The target is a DUF600 domain-containing protein.

Target sequence: MKEFEERFSELQADMVSICMEYVENRADKVYVYASYEEDMISSSFFYFINNNYVECHKVNDALKNGEKRYDVSPERMFQVLQIISEDIERIEMLCKEYEKDMPTEMKLIYDTKSGKFKAEYEYDLIHTNDDIKTADDFADEWFEEVKNNNL

Starting minibinder sequence: RRRRRRRRRVRVSNDNGDFRVRLFDGDDDDDDVEDFLELALRFLFKNDDDDDRTAEFEFRTDDSVIFITIDKKGDDLRIRIRVFRPGDRRR

Backbone model:
């Protein structure tokens, strides 16, 4: 039986992997935002490509002349988000199986050049306790934080 | 906007440039997200104007509700999903 930490990391790696497939492995960094509060899953992903921070639907804005365009069809974006959501569900089931707390928020960063992976977690309710902002708003704030601080 | 009434319910609204489609359907296995995305794209790009628009869908599965939002800004489309999965689990 694999240890909890190994199984947890494999699921996070799958989330990163599907985001890398979306860009055909042509990105310098990938960022995944995951929210899980009160049985509600939300996620988003964005990239650092050619010195530009770009949301998943805007990845072609980062291309240099002559580079192959990315396929940014809504169907493809939906398929990636669906797989990420399934991985989040599996993380929740794994946490329950091992009697570990499920993170309410996960911020994943993978640097394709160095191979370094970083994850930050929260365990307190975030968007549930906010009268105005949704999980999508917090994801957008993280995108702006990453961009403004070159994280 | 009436459709077939056999276990399929569709609500469509247009509020000040927003477009919402709510589908409550437990019985139709042939419907898929691709059909709903095509409908949303048709409404989002109707009349080829520069208006920002949002299409919202609610899609039910056996154990989940998937909320899909598609935001149009010019030619850019952003899709977001939320998945509600109540604490019902199978091993």

All structures and changes in binding described here come from computation, not experiment.

The first variant swaps the binder's Arg78 to Val, Arg80 to His, Arg85 to Tyr and Gly87 to His. The modelled interface deteriorates sharply, leaving no reliable pose. In the starting design, the binder's fifth strand forms salt bridges from Arg78 to target Glu55 and Asp140, and from Arg80 to target Asp136 and Asp140. In the following loop, Arg85 pairs with target Glu89, and the Gly87 backbone hydrogen-bonds to target Asp39. Stripping so much positive charge from opposite these acids probably explains the loss. The starting design remains the incumbent.

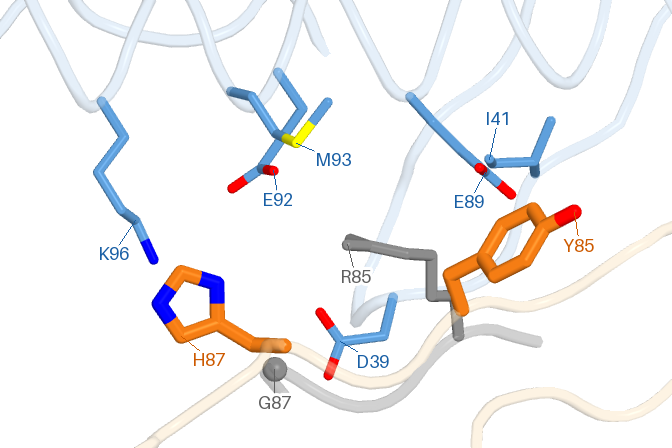
Arg85 to Tyr and Gly87 to His, overlaid on the earlier pose near target Asp39 and Glu89, with old side chains gray, new ones orange and target residues blue. Dashes in these pictures mark polar contacts in a single prediction; the description keeps to bonds found in a majority of the models.

Swapping Val33 to Glu, Arg80 to Tyr and Phe84 to Met is predicted to be severely damaging, and no dependable placement emerges. Binder Val33, in the first helix, had rested against target Phe78, and binder Phe84 against target Asp39 and Met40. Glutamate is a poor partner for an aromatic ring and tyrosine cannot replace arginine's salt bridges, so there are several plausible causes.

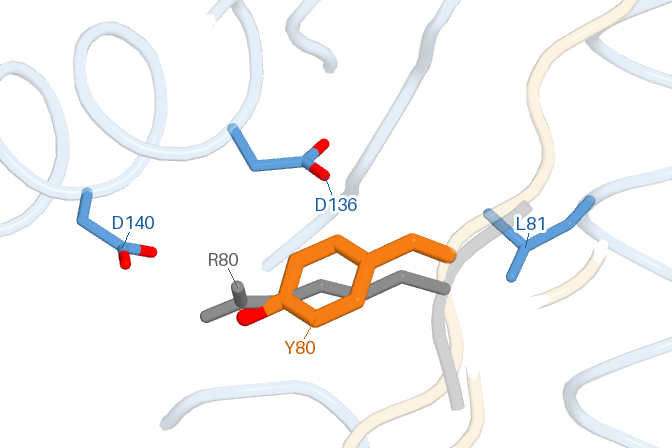
Arg80 to Tyr, with target Leu81, Asp136 and Asp140.

With Ile81 to Leu, Val83 to Ile and Arg85 to Lys, predicted affinity is essentially unchanged. The binder's new Leu81 keeps contact with target Phe78 and Leu81 and also reaches target Gln82. Binder Ile83 retains the backbone hydrogen bond to target Ile41, while Lys85 preserves both the backbone bond to target Asp39 and the salt bridge to target Glu89. These conservative swaps leave the chemistry much as it was, and the incumbent stays.

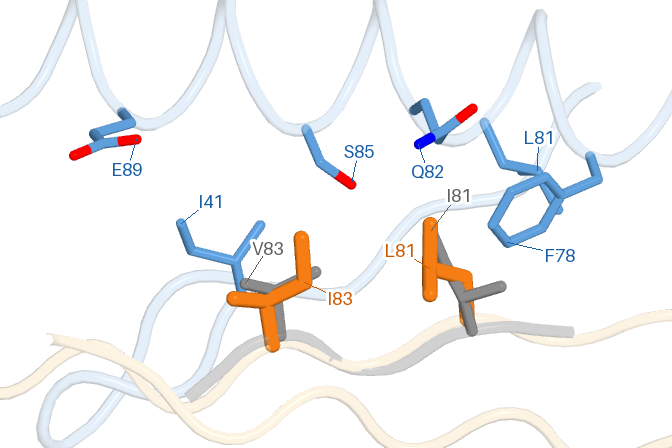
Ile81 to Leu and Val83 to Ile, with target Ile41, Phe78, Leu81 and Gln82.

The combination of Leu37 to Ile, Arg78 to Tyr and Ile81 to Thr is predicted to be tolerated, without displacing the incumbent. In the binder's helix, Ile37 adds target Pro74 and Phe78 to the existing contact with Glu75. Binder Tyr78 gives up the salt bridges, staying against target His57 and adding Cys56, and Thr81 still meets target Phe78 and Leu81. Gains and losses may cancel, but Arg78 appears replaceable in this setting.

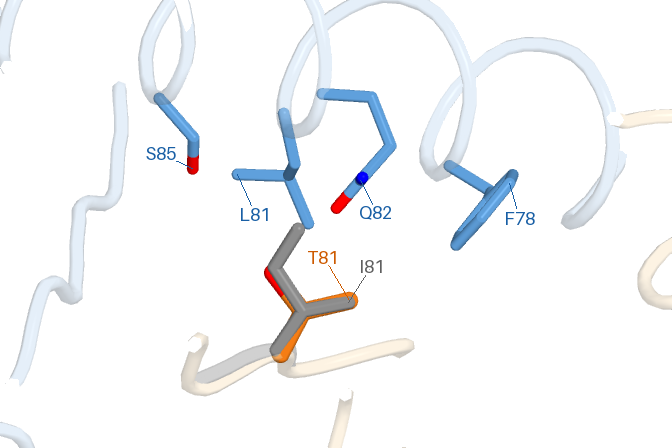
Ile81 to Thr, with target Phe78, Leu81, Gln82 and Ser85.

Predicted affinity is far lower for Asp76 to Ile, Arg80 to Ser, Val83 to Leu and Phe84 to Leu. The model cannot place this binder with confidence. All of these swaps lie on its fifth strand, where Asp76 had formed a salt bridge with target Lys58. Isoleucine cannot do that, and serine is too short and uncharged to stand in for binder Arg80, so lost charge pairing is a likely cause.

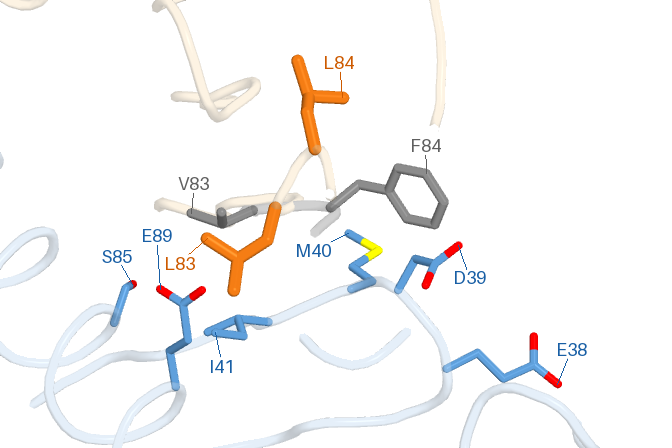
Val83 to Leu and Phe84 to Leu, with target Glu38, Asp39, Met40 and Ile41.

Another variant carries Leu77 to Val, Arg78 to Trp and Arg80 to Asn. Its modelled interface deteriorates greatly, with no trustworthy pose. Binder Leu77 had touched target Pro74, and valine is only a little shorter. The more drastic change is the removal of both binder arginines facing target Glu55, Asp136 and Asp140.

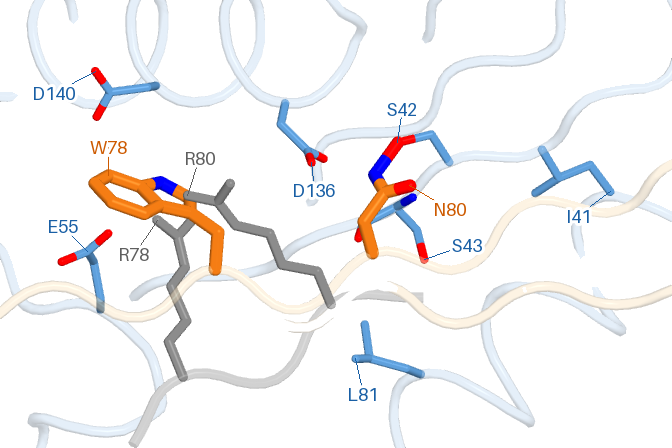
Arg80 to Asn and Arg78 to Trp, with target Glu55, Asp136 and Asp140.

Arg78 to Leu, Arg80 to Lys and Ile81 to Phe together are predicted to be highly damaging, leaving the binder's placement uncertain. Lysine keeps the charge at binder position 80 but lacks arginine's broad hydrogen-bonding head. The neighbouring leucine removes a charge, and phenylalanine might crowd target Phe78 and Leu81. These effects cannot be separated.

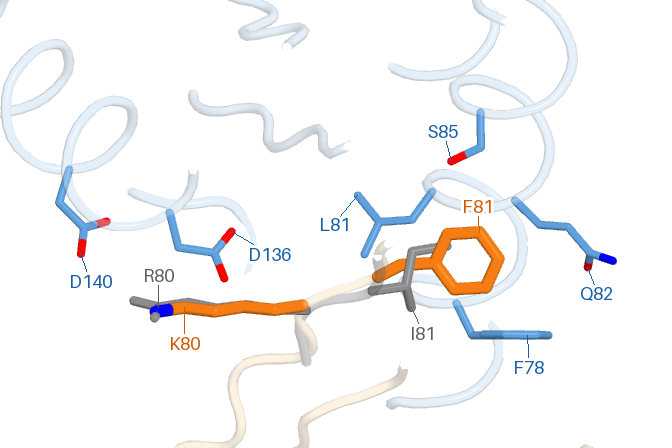
Ile81 to Phe and Arg80 to Lys, with target Phe78, Leu81, Asp136 and Asp140.

For Leu37 to Lys, Ser64 to His and Gly87 to Phe, predicted affinity is lower. Binder Lys37 loses leucine's contact with target Glu75, despite the favourable charge, and Phe87 loses the backbone hydrogen bond to target Asp39. Binder His64, in a loop that was not engaged, now hydrogen-bonds to target Glu89, and binder Arg85 gains a salt bridge to target Glu92. These additions apparently fail to compensate, and the starting design stays in place.

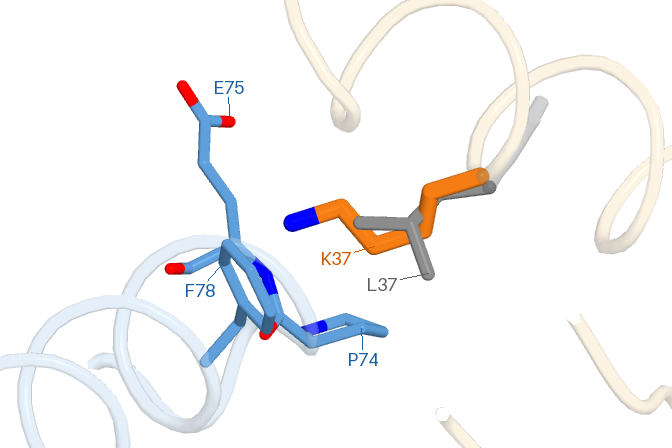
Leu37 to Lys, with target Pro74, Glu75 and Phe78.

When the swaps are Ile79 to Leu, Ile81 to Leu and Arg85 to Lys, the modelled interface improves, and this variant becomes the incumbent. On the binder's fifth strand, Ile79 had touched only target Met77, whereas Leu79 also meets Pro74 and Phe78. Leucine branches farther from the backbone, which may suit this hydrophobic face of the target helix. Binder Leu81 again reaches target Gln82, and Lys85 keeps the bridge to target Glu89. Those two swaps brought no gain earlier alongside Val83 to Ile, so Leu79 is the likeliest contributor.

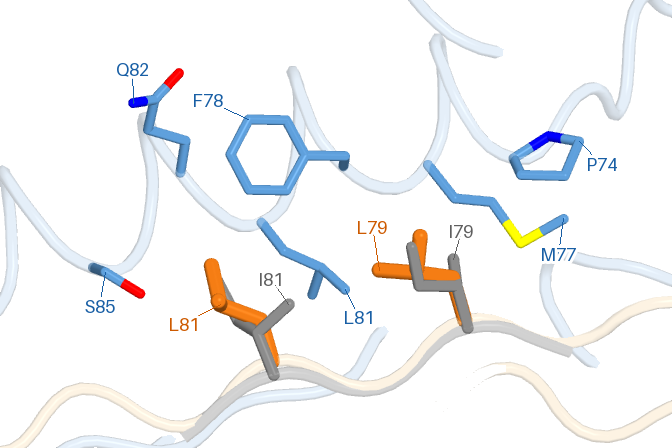
Ile81 to Leu and Ile79 to Leu, with target Pro74, Met77, Phe78, Leu81 and Gln82.

Lys46 to Ser, Glu56 to Tyr and Leu77 to Val leave predicted affinity about level, and are not kept. Binder positions 46 and 56 make no lasting contact with the target before or after. Binder Val77 still touches target Pro74, and binder Leu41 regains the contact it had with that proline in the starting design. A smaller hydrophobic side chain seems sufficient at position 77.

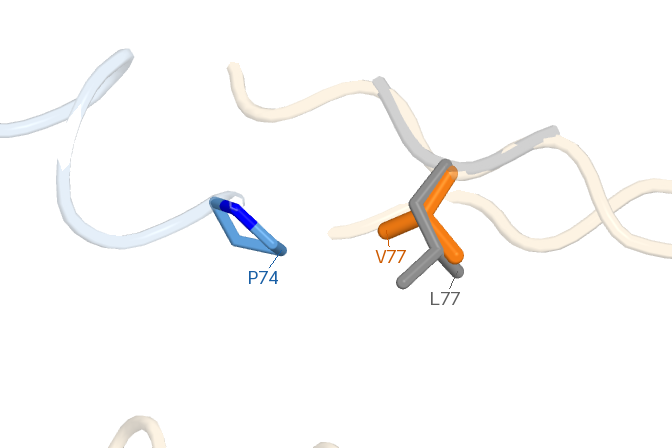
Leu77 to Val, with target Pro74.

Swapping Leu23 to Met, Glu34 to Leu, Leu37 to Ile and Ile66 to Leu is predicted to be advantageous, and the whole set passes into a new incumbent. In the binder's helix, Leu34 lies against target Glu75, where the like-charged glutamate made no stable contact, and Ile37 adds target Phe78 to its Glu75 contact. Leu66, on the binder's fourth strand, newly reaches that ring too, while Met23 stays off the interface. Binder Leu41 and Phe67 recover their contacts with target Pro74 and Met40, respectively. Fuller hydrophobic cover of the target helix is a plausible explanation, though no single swap can be credited.

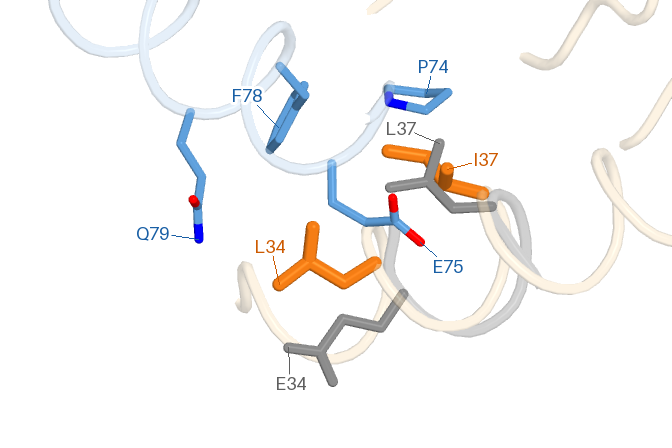
Leu37 to Ile and Glu34 to Leu, with target Pro74, Glu75, Phe78 and Gln79.

A variant with Leu77 to Val, Val83 to Thr and Phe84 to Leu is predicted to be tolerated but does not take over. Binder Val77 keeps target Pro74, and Leu84 keeps target Asp39 and Met40, although binder Leu81 slips from target Gln82. The hydrogen bond from binder position 83 to target Ile41 survives, as suits a bond made between backbones.

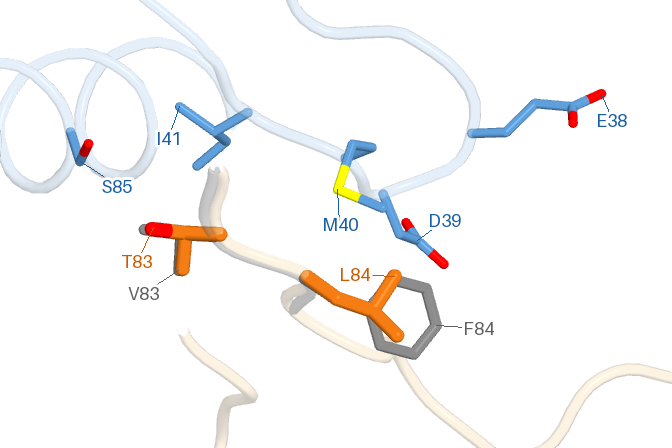
Val83 to Thr and Phe84 to Leu, with target Asp39, Met40 and Ile41.

The modelled interface deteriorates badly with Arg80 to Glu, Val83 to Ala and Lys85 to His, and no convincing pose remains. In the incumbent, Arg80 lies against target Asp136 and bridges to Asp140, so glutamate would bring negative charge to an acidic patch. The binder's mostly neutral His85 is also a weak substitute for lysine opposite target Glu89, and alanine favours a strand less than valine does.

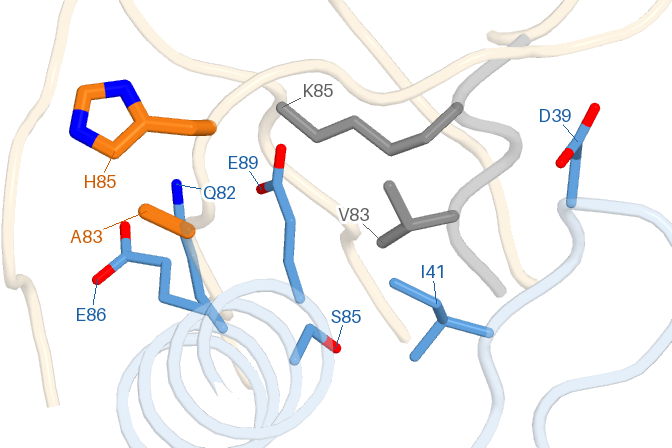
Lys85 to His and Val83 to Ala, overlaid on the earlier pose near target Asp39, Ile41 and Glu89.

Predicted affinity holds roughly steady with Leu34 to Glu, Leu41 to Gln, Arg82 to Gln and Gly87 to Ser, so the incumbent is retained. Binder Glu34 trades contact with target Glu75 for a hydrogen bond to Gln79. Binder Gln41 stays beside target Pro74 and hydrogen-bonds to Glu75, while binder Ile37 also reaches the proline. Binder Gln82 bonds to target Ser42, which the arginine only grazed, and Ser87 adds a bond to target Asp39 while keeping the backbone one. The new polar contacts may merely repay the cost of shedding water.

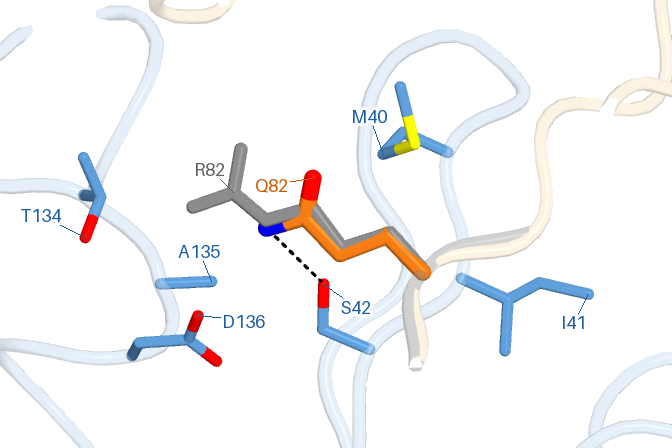
Arg82 to Gln, with target Met40, Ile41 and Ser42.

Val12 to Ile, Leu79 to Ile and Lys85 to Arg are predicted to be damaging, and are dropped. Binder position 12 remains away from the target, and Arg85 makes the same contacts as lysine. Binder Ile79 keeps target Pro74 and Phe78 but loses Met77. With either background, then, isoleucine covers less of this patch, which strengthens the inference that leucine fits better.

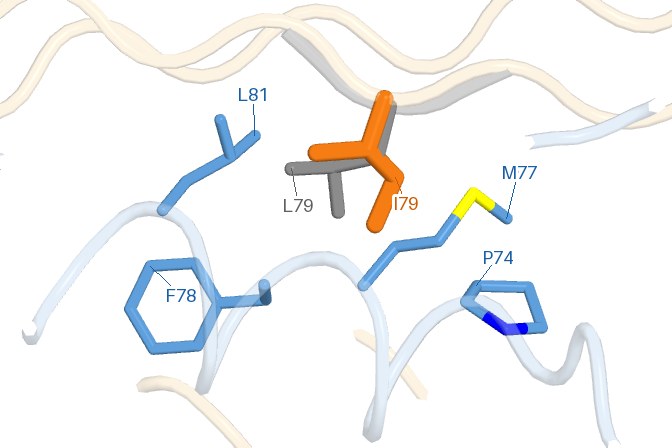
Leu79 to Ile, with target Pro74, Met77, Phe78 and Leu81.

With Val33 to Ala, Arg80 to Glu, Phe84 to Ser and Lys85 to Asn, predicted affinity is much lower. Binder Glu80 loses the bridge to target Asp140 and sits close to Asp136, where repulsion is expected. Binder Asn85 keeps its backbone bond but loses target Glu89. Binder Ser84 touches target Met40 but no longer Asp39, and binder Phe67 leaves Met40. Target Phe78 retains binder Ala33 and gains Leu34, so the harm probably arises at the acidic sites and around the target's strand.

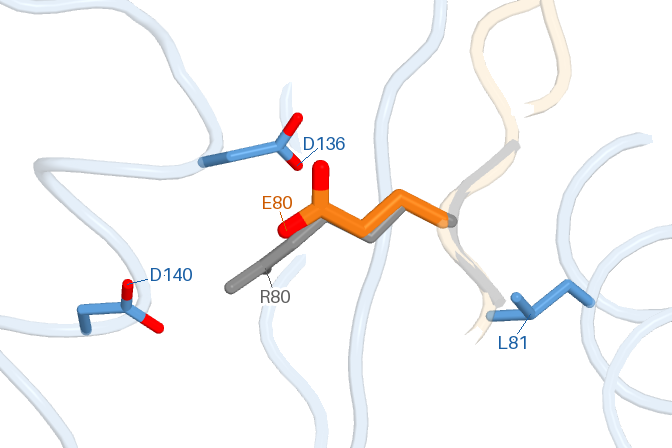
Arg80 to Glu, with target Leu81, Asp136 and Asp140.

Swapping Leu34 to His, Ile37 to Phe, Leu79 to Met and Arg80 to Lys makes the modelled interface deteriorate. Binder His34 only brushes target Glu75. Binder Phe37 gains target Pro74, but Met79 and Leu41 both lose it. Binder Lys80 stays against target Asp136 without bridging to Asp140, suggesting that positive charge alone does not reproduce arginine's role. The incumbent stands.

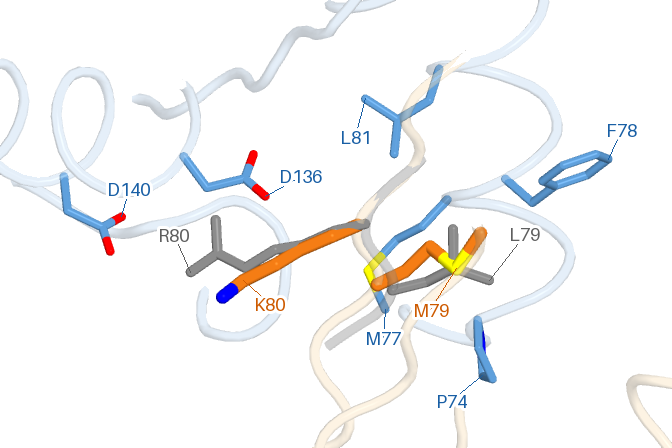
Leu79 to Met and Arg80 to Lys, with target Pro74, Met77, Phe78, Asp136 and Asp140.

The best design overall carries Leu23 to Met, Glu34 to Leu, Leu37 to Ile, Ile66 to Leu, Ile79 to Leu, Ile81 to Leu and Arg85 to Lys. Its interface is modelled with confidence, and its predicted affinity is far higher than the starting design's.

Final sequence: RRRRRRRRRVRVSNDNGDFRVRMFDGDDDDDDVLDFIELALRFLFKNDDDDDRTAEFEFRTDDSVLFITIDKKGDDLRLRLRVFKPGDRRR

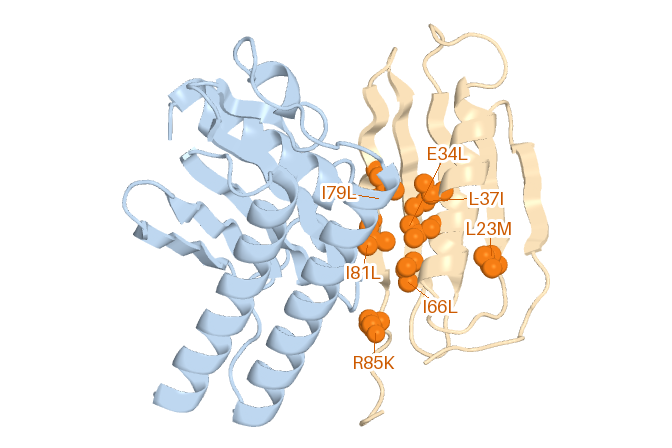
The final complex, with the target pale blue, the binder pale orange and side chains that differ from the start as orange spheres.

The predictions favor aliphatic cover for the target helix around Pro74, Met77, Phe78 and Leu81. Binder positions 33, 37, 66, 68, 79 and 81 surround target Phe78, with leucine the apparent preference at 79, while leucine or valine at 77 serves for target Pro74. Binder positions 34 and 41 also accept polar side chains that find hydrogen-bond partners.

They also favor positive charge opposite the target's acids, above all binder Arg80 beside target Asp136 and Asp140. Every variant replacing it has lower predicted affinity, although each carries other swaps too. Lysine or arginine at binder position 85 suits target Glu89. Binder Asp76 and Arg78 supply further salt bridges, though tyrosine is tolerated at 78 in one combination. Backbone bonds from binder positions 83, 85 and 87 hold target Ile41 and Asp39, with valine, isoleucine or threonine acceptable at 83 and phenylalanine or leucine at 84 against target Met40.

The swaps to avoid, on these predictions, are any replacement of binder Arg80, especially an acidic one, loss of positive charge at 85, charged residues at 33 or 37, and bulky ones at 87.